A minibinder for the TIR domain of Cytobacillus dafuensis TIR2

The target was the TIR domain of the putative cyclic ADP-D-ribose synthase TIR2 from Cytobacillus dafuensis.

Target sequence: KVYDVFISHSYKDSSVIKKIIKAFNKLSISIYCDWTSDSDFLKRELVSEYTKVVLKKRIEQSKNIVFVKTDNSLESHWVRFELDYSRELGKTLFCINLSDEAEGECNVLQFDVKNETISWTTGLVK

Starting binder sequence: MSAEELRGMSIEDMMREMKRLYKGYENDPEIRRVYNQYLVVESMYRRGAPPSAITILLRIVLSELARLVEARQ

Predicted complex (target, then binder):
């Protein structure tokens, strides 16, 4: 299967991630998310190498990557792994910044939590 | 604009629809801002940006423009 987007996120942000997925679905953009697509096969208790194999495959199957930047995801070793692999493959990376810390450069999407809408900022975030 | 309508549109379809919707609203600052975002996406596309990324951006921008135009009617 091929996905339009792999969402790299922290599981601690599940409430806002659900809303973001809904917003993408309204735009007919198909999403890989580990708790909606592979919930029975991914794991906190699984062997780390198996988890890496699954994540690498799903990133490979995804045309684009969306990093949901939060205080939680910035501290996540799995998110770091996913982003590093995505860059290694040359995947297009979009960012939705929900943290208080401005950081890095990426193609920035905005998510309005109140209205649950996605928009685009034409400038790069530094 | 519905997910079903967007799913059926090619990149060229979406670019054509952007121009159609914008006609007559050139003096509306909010609509002009969104159209300017579209012009950046068009430039990226013509310079060879990956079509899958362009599709995501066009769906976002077109959906916003359609909403704004509908609100004016």

All structures and outcomes below were computed rather than measured, by predicting each complex and assessing its interface.

1. The variant combining A3Q and V41W was predicted to bind more weakly than the starting sequence, which remained the parent. In a binder loop, Gln3 kept alanine's contacts with the target's Lys26 and Ser28 and added hydrogen bonds to Asn25 and Ser28. On helix 2, Trp41 touched the target's Trp120, as valine had, and also Gly123. However, binder Gln37 lost its hydrogen bond to the Trp120 backbone and binder Val40 left Trp120 and Thr122, suggesting that the bulky indole disturbed its neighbours.

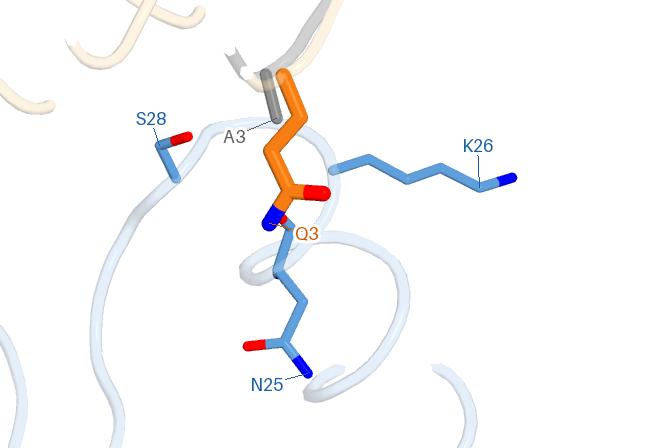
A3Q beside target Asn25, Lys26 and Ser28, with the old side chain gray, the new one orange and target residues blue. Here and below, any dashes link polar atoms that lie close in one sampled model; a bond that most other predictions lack is treated as absent in the text.

2. L6R with S63W left predicted binding about the same, and neither was kept. The binder's loop residue Leu6 had rested against target Leu27, whereas the charged arginine found no lasting partner. On helix 3, Trp63 lay against the target's Leu27 and Thr117, where serine had only grazed Leu27. One nonpolar contact may have compensated for the other.

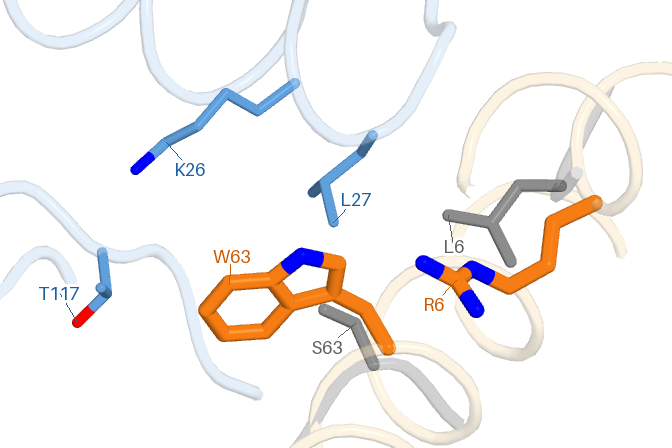
S63W and L6R with target Lys26, Leu27 and Thr117.

3. The calculation strongly disfavored V41I with I60Y, and the pair was dropped. In the parent sequence, Val41 touched target Trp120, and Ile60 on helix 3 fitted against the target's strand residues Leu109, Ile118 and Ser119. The variant could not be placed reliably on the target, so its contacts were unknown. Tyrosine may have been too large for the Ile60 site, but neither mutation was tested alone.

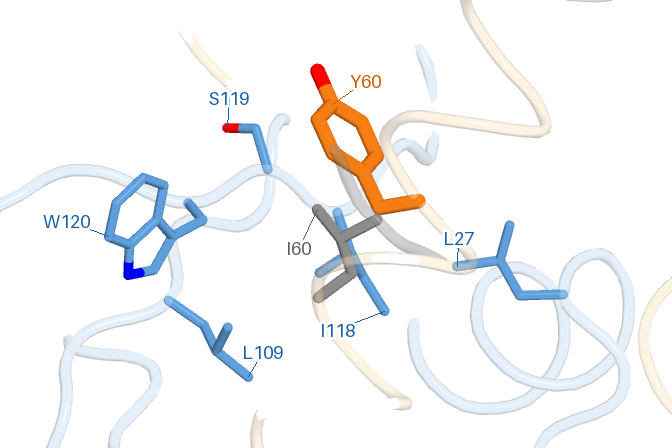
I60Y with target Leu27, Leu109, Ile118, Ser119 and Trp120.

4. V41A and M44Q, both on helix 2, were together predicted to boost binding, and this variant became the parent sequence. Valine and methionine had both touched target Trp120. Ala41 still did so, while Gln44 had no stable contact. Binder Arg59 gained a hydrogen bond to the backbone of target Leu27, and binder Val40 lost target Thr122. Less bulk beside Trp120 may have let the helix settle more comfortably, although the contribution of each mutation was unresolved.

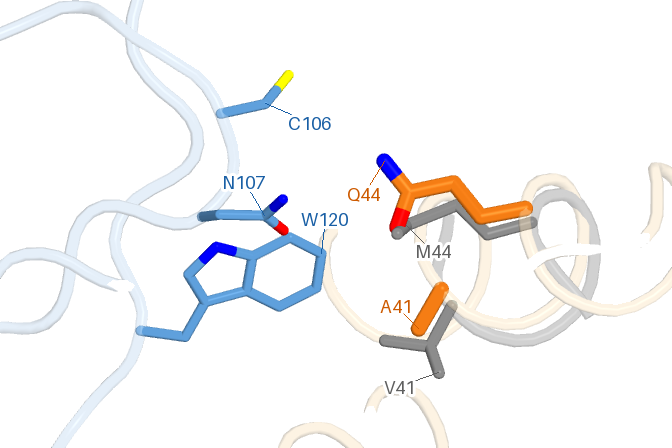
M44Q and V41A near target Cys106, Asn107 and Trp120.

5. S2E with R7S was expected neither to help nor to hurt, and the parent sequence stood. Both lay in the binder's N-terminal loop. Glu2 gave up serine's faint contact with target Lys26, and Ser7 brushed target Ser28 as lightly as arginine had. These side chains were probably too peripheral for their charge to matter much.

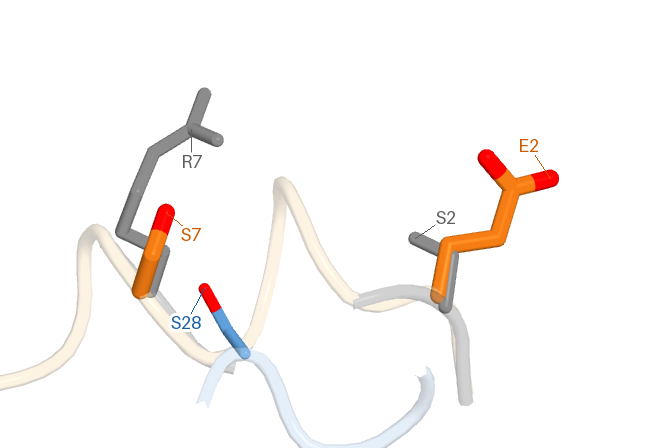
R7S and S2E with target Ser28.

6. Q37W together with A41M was predicted to diminish binding greatly and was discarded. Both larger side chains still touched target Trp120, but Trp37 lacked glutamine's hydrogen bond to its backbone. The binder gained contacts with the target's C-terminal Leu124, Val125 and Lys126, while on helix 3 its Ser52 lost a hydrogen bond to target Asn64 and its Ile56 left target Phe94. Extra bulk on helix 2 may have shifted the binder at the expense of helix 3.

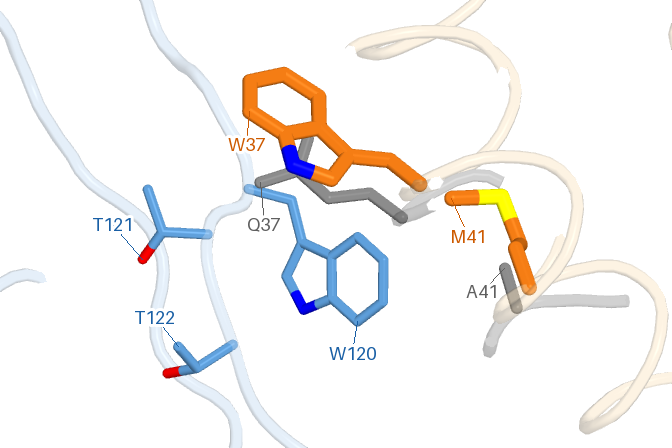
Q37W and A41M beside target Trp120, Thr121 and Thr122.

7. With Q37P and A41D, predicted binding was essentially unchanged, and the variant was not adopted. Both positions lost their contacts with target Trp120, as did binder Val40. Instead, binder Asn36 met Trp120 and hydrogen-bonded to the backbone of target Gly123, while binder Tyr38 reached target Leu124. Proline and aspartate both tend to destabilize helices, and an alternative set of helix 2 contacts apparently made up for the losses.

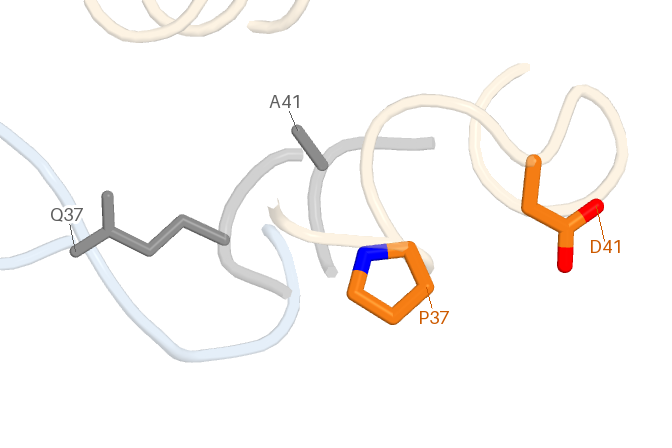
Q37P and A41D, with the old binder laid onto the new pose and no target residue close enough to draw.

8. The calculation was indifferent to A53M with R59H on helix 3, so neither was carried forward. Met53 touched the same target residues as alanine, Thr92 and Phe94, gaining no partner from its length. His59 kept arginine's hydrogen bond to the backbone of target Leu27 but merely leaned on Ser28, to which arginine had also bonded. Gains and losses elsewhere appeared to balance.

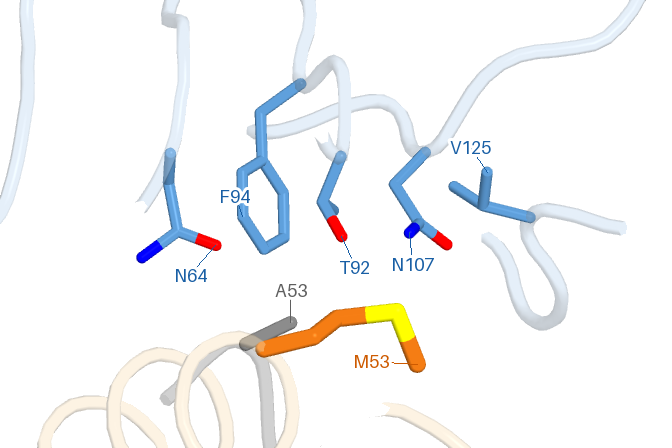
A53M among target Asn64, Thr92, Phe94, Asn107 and Val125.

9. The variant carrying R7K and L57I was predicted to bind slightly more tightly and became the parent sequence. Lys7, like arginine, only skimmed target Ser28. On helix 3, Ile57 retained leucine's contacts with the target's Phe94 and Trp120 and added Val125. The binder's Val40, Gln44 and Ala49 also gained contacts, with target Thr122, Leu124 and Val125 respectively. Isoleucine's branching may have better accommodated this C-terminal loop, though a contribution from R7K could not be excluded.

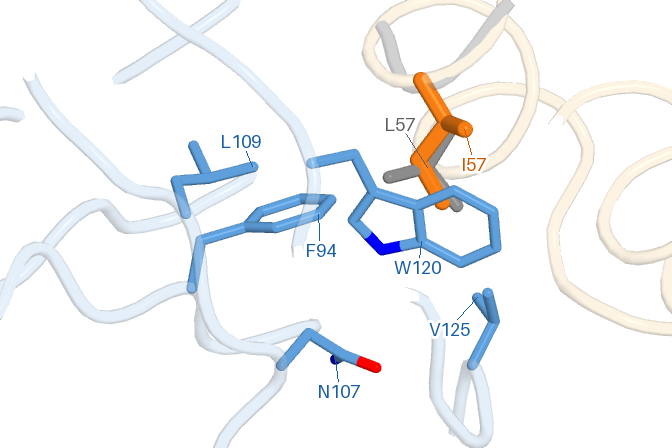
L57I among target Phe94, Asn107, Leu109, Trp120 and Val125.

10. A3K and Q37R made no appreciable difference to predicted binding and were set aside. Lys3 kept target Ser28 but lost Lys26. Arg37 preserved the hydrogen bond to the backbone of target Trp120 and also touched Thr121, while the binder's Val40 and Gln44 lost some packing against the target's C-terminal loop. Another long polar side chain thus seemed able to fill glutamine's role at position 37.

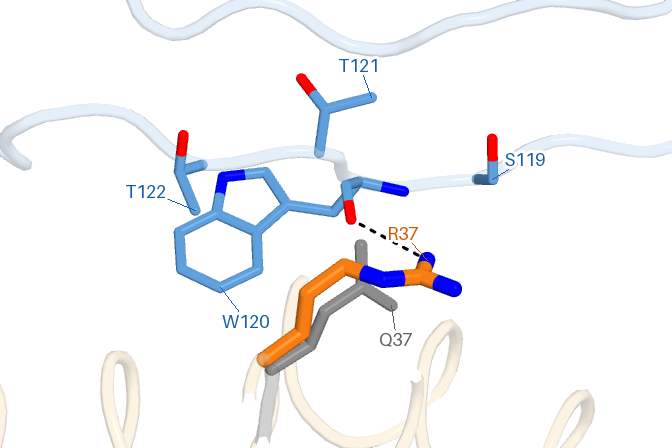
Q37R beside target Ser119, Trp120, Thr121 and Thr122.

11. A41V with I57M was expected to hurt, and the parent sequence was retained. Val41 touched target Trp120 just as alanine had. Met57 held the target's Phe94 and Trp120 but lost Val125, and binder Gln44 lost both its contact with target Leu124 and its hydrogen bond to the Val125 backbone. A looser hold on this loop was a plausible cause, and either mutation could have produced it.

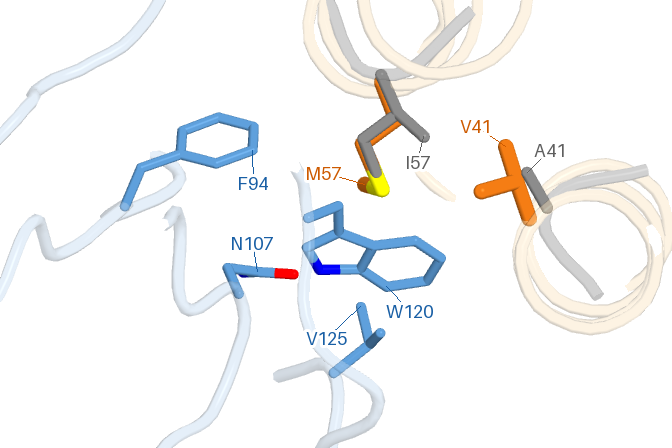
I57M and A41V with target Phe94, Asn107, Trp120 and Val125.

12. Q44M with R59N was probably disfavored by the calculation and was not kept. In the parent sequence, Gln44 lay against the target's Leu124 and Val125 and hydrogen-bonded to the backbone of Gly123 and Val125. Methionine touched Trp120 and Val125 but had no amide to make those bonds, which may explain the apparent decline. The shorter Asn59 bonded to the backbone of target Leu27 instead of Ser28.

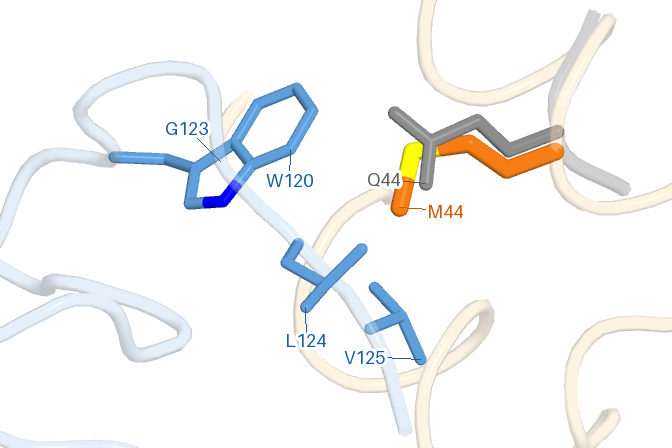
Q44M beside target Trp120, Gly123, Leu124 and Val125.

13. P50N and R59K were jointly predicted to boost binding, and both entered the parent sequence. In the loop before helix 3, Asn50 exchanged proline's contact with target Lys126 for a hydrogen bond to target Thr92. Lys59 kept arginine's hydrogen bond to the backbone of target Ser28 and added packing against Ile29, consistent with lysine's combination of a charged tip and a nonpolar stem. Either new interaction, or both, could have supplied the gain.

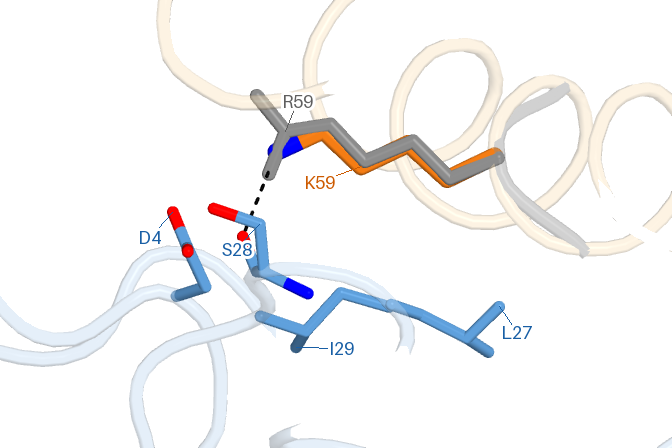
R59K with target Asp4, Leu27, Ser28 and Ile29.

14. V40E with A53S was predicted to bind about as well as the parent sequence, which stayed in place. Glu40 maintained valine's contacts with target Trp120 and Thr122. Ser53 still touched target Thr92 and Phe94 and added hydrogen bonds to Asn64 and Thr92, but binder Asn50 lost its own bond to Thr92. That exchange, along with the cost of removing polar groups from water, may have cancelled any benefit.

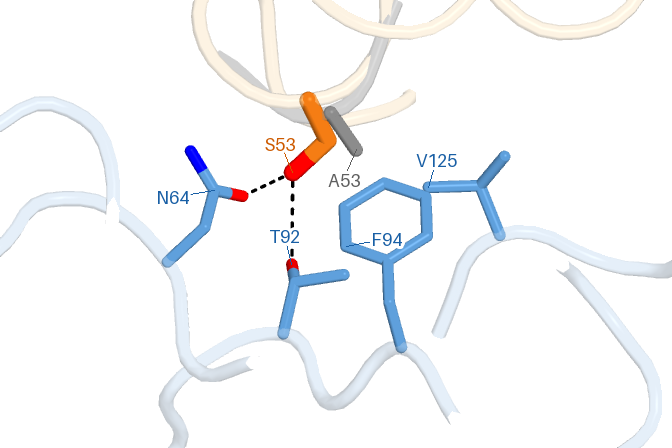
A53S among target Asn64, Thr92, Phe94 and Val125.

15. Q44E paired with K59R was predicted to diminish binding and was rejected. Glu44 lost glutamine's contacts with target Leu124 and Val125, including the hydrogen bond to the Val125 backbone. Glutamate has nearly the same shape, but it is charged and cannot donate a hydrogen bond, which may have mattered here. Arg59 bonded to the backbone of target Leu27 as well as Ser28, yet gave up lysine's packing against Ile29.

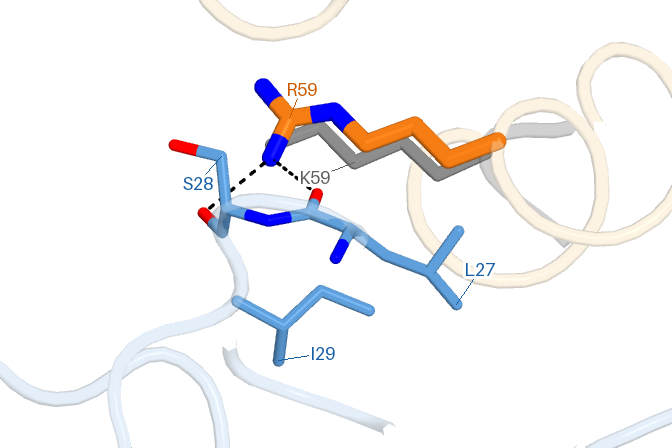
K59R beside target Leu27, Ser28 and Ile29.

16. The calculation disfavored Q44L with I57Y, leaving the parent sequence unchanged. Leu44 touched target Val125 but could not hydrogen-bond to it through its side chain, and it lost Leu124. Tyr57 kept all of isoleucine's partners and added target Leu109. Meanwhile, the binder's Gln37 and Val40 lost interactions with target Thr122, and its Ala49 left Val125. The ring's wider reach apparently did not make up for these losses along the target's loop.

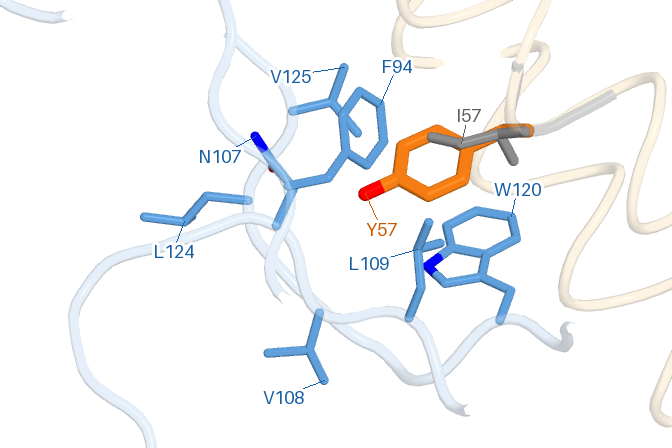
I57Y among target Phe94, Asn107, Val108, Leu109, Trp120, Leu124 and Val125.

17. The variant with Q44M and I57R was predicted to bind far more weakly and was discarded. Met44 kept none of glutamine's contacts. Arg57 stayed against target Trp120 and formed hydrogen bonds with it and with Asn107, but left Phe94 and Val125. Binder Gln37 lost its bonds to target Trp120 and Thr122, bonding to Thr121 instead. Placing a charge in a largely nonpolar site probably compounded the loss of Gln44.

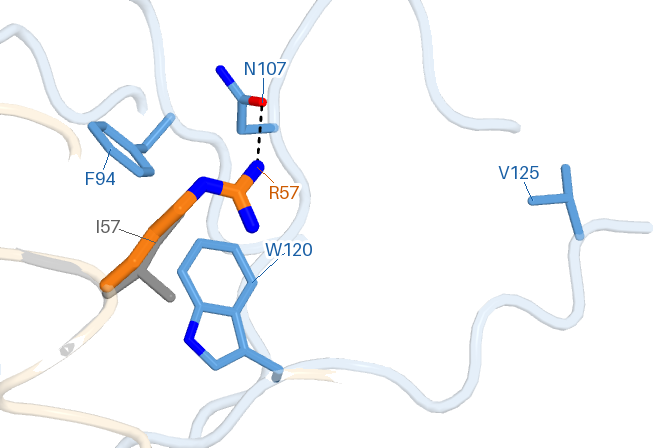
I57R with target Phe94, Asn107, Trp120 and Val125.

The best design overall was variant 13, which carried R7K, V41A, M44Q, P50N, L57I and R59K. It was predicted to bind far more tightly than the starting sequence, and its interface was modelled with confidence.

Final binder sequence: MSAEELKGMSIEDMMREMKRLYKGYENDPEIRRVYNQYLVAESQYRRGANPSAITIILKIVLSELARLVEARQ

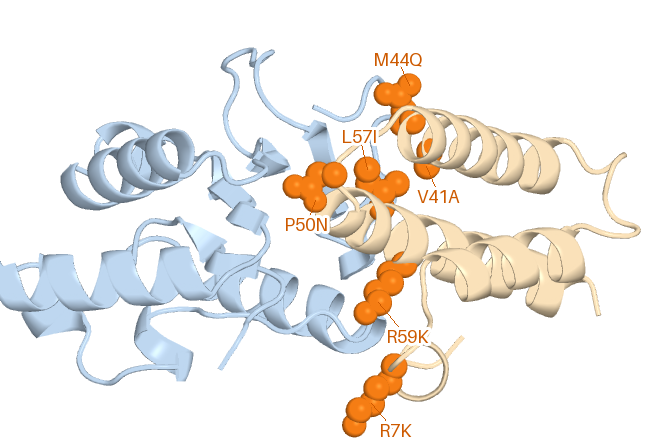
The whole final complex, with the target pale blue, the binder pale orange and side chains that differ from the start as orange spheres.

Against this target, the predictions favored an aliphatic face on binder helix 3. Ile56 met the target's Ile29 and Phe94, Ile57 its Phe94, Trp120 and Val125, and Ile60 its Leu109, Ile118 and Ser119. Alanine sufficed at binder position 53, where methionine and serine were also tolerated. On helix 2, Val40 and a small Ala41 lay against target Trp120.

Around this core, the predictions favored polar binder side chains that reached the target's backbone: Gln37 to Trp120, Gln44 to Val125 and Lys59 to Ser28. Binder Asn50 added a hydrogen bond to target Thr92. Position 37 accepted arginine, whereas every variant that replaced Gln44 was disfavored, in one case only tentatively. Changes in the binder's N-terminal loop showed no clear benefit.

The predictions argued against variants with nonpolar residues larger than alanine at binder position 41, tryptophan at 37, methionine, tyrosine or arginine at 57, or tyrosine at 60. Because all mutations came in pairs, these preferences remained inferences. Overall, the calculation favored a compact nonpolar core edged with hydrogen bonds over the extra contacts offered by bulkier side chains.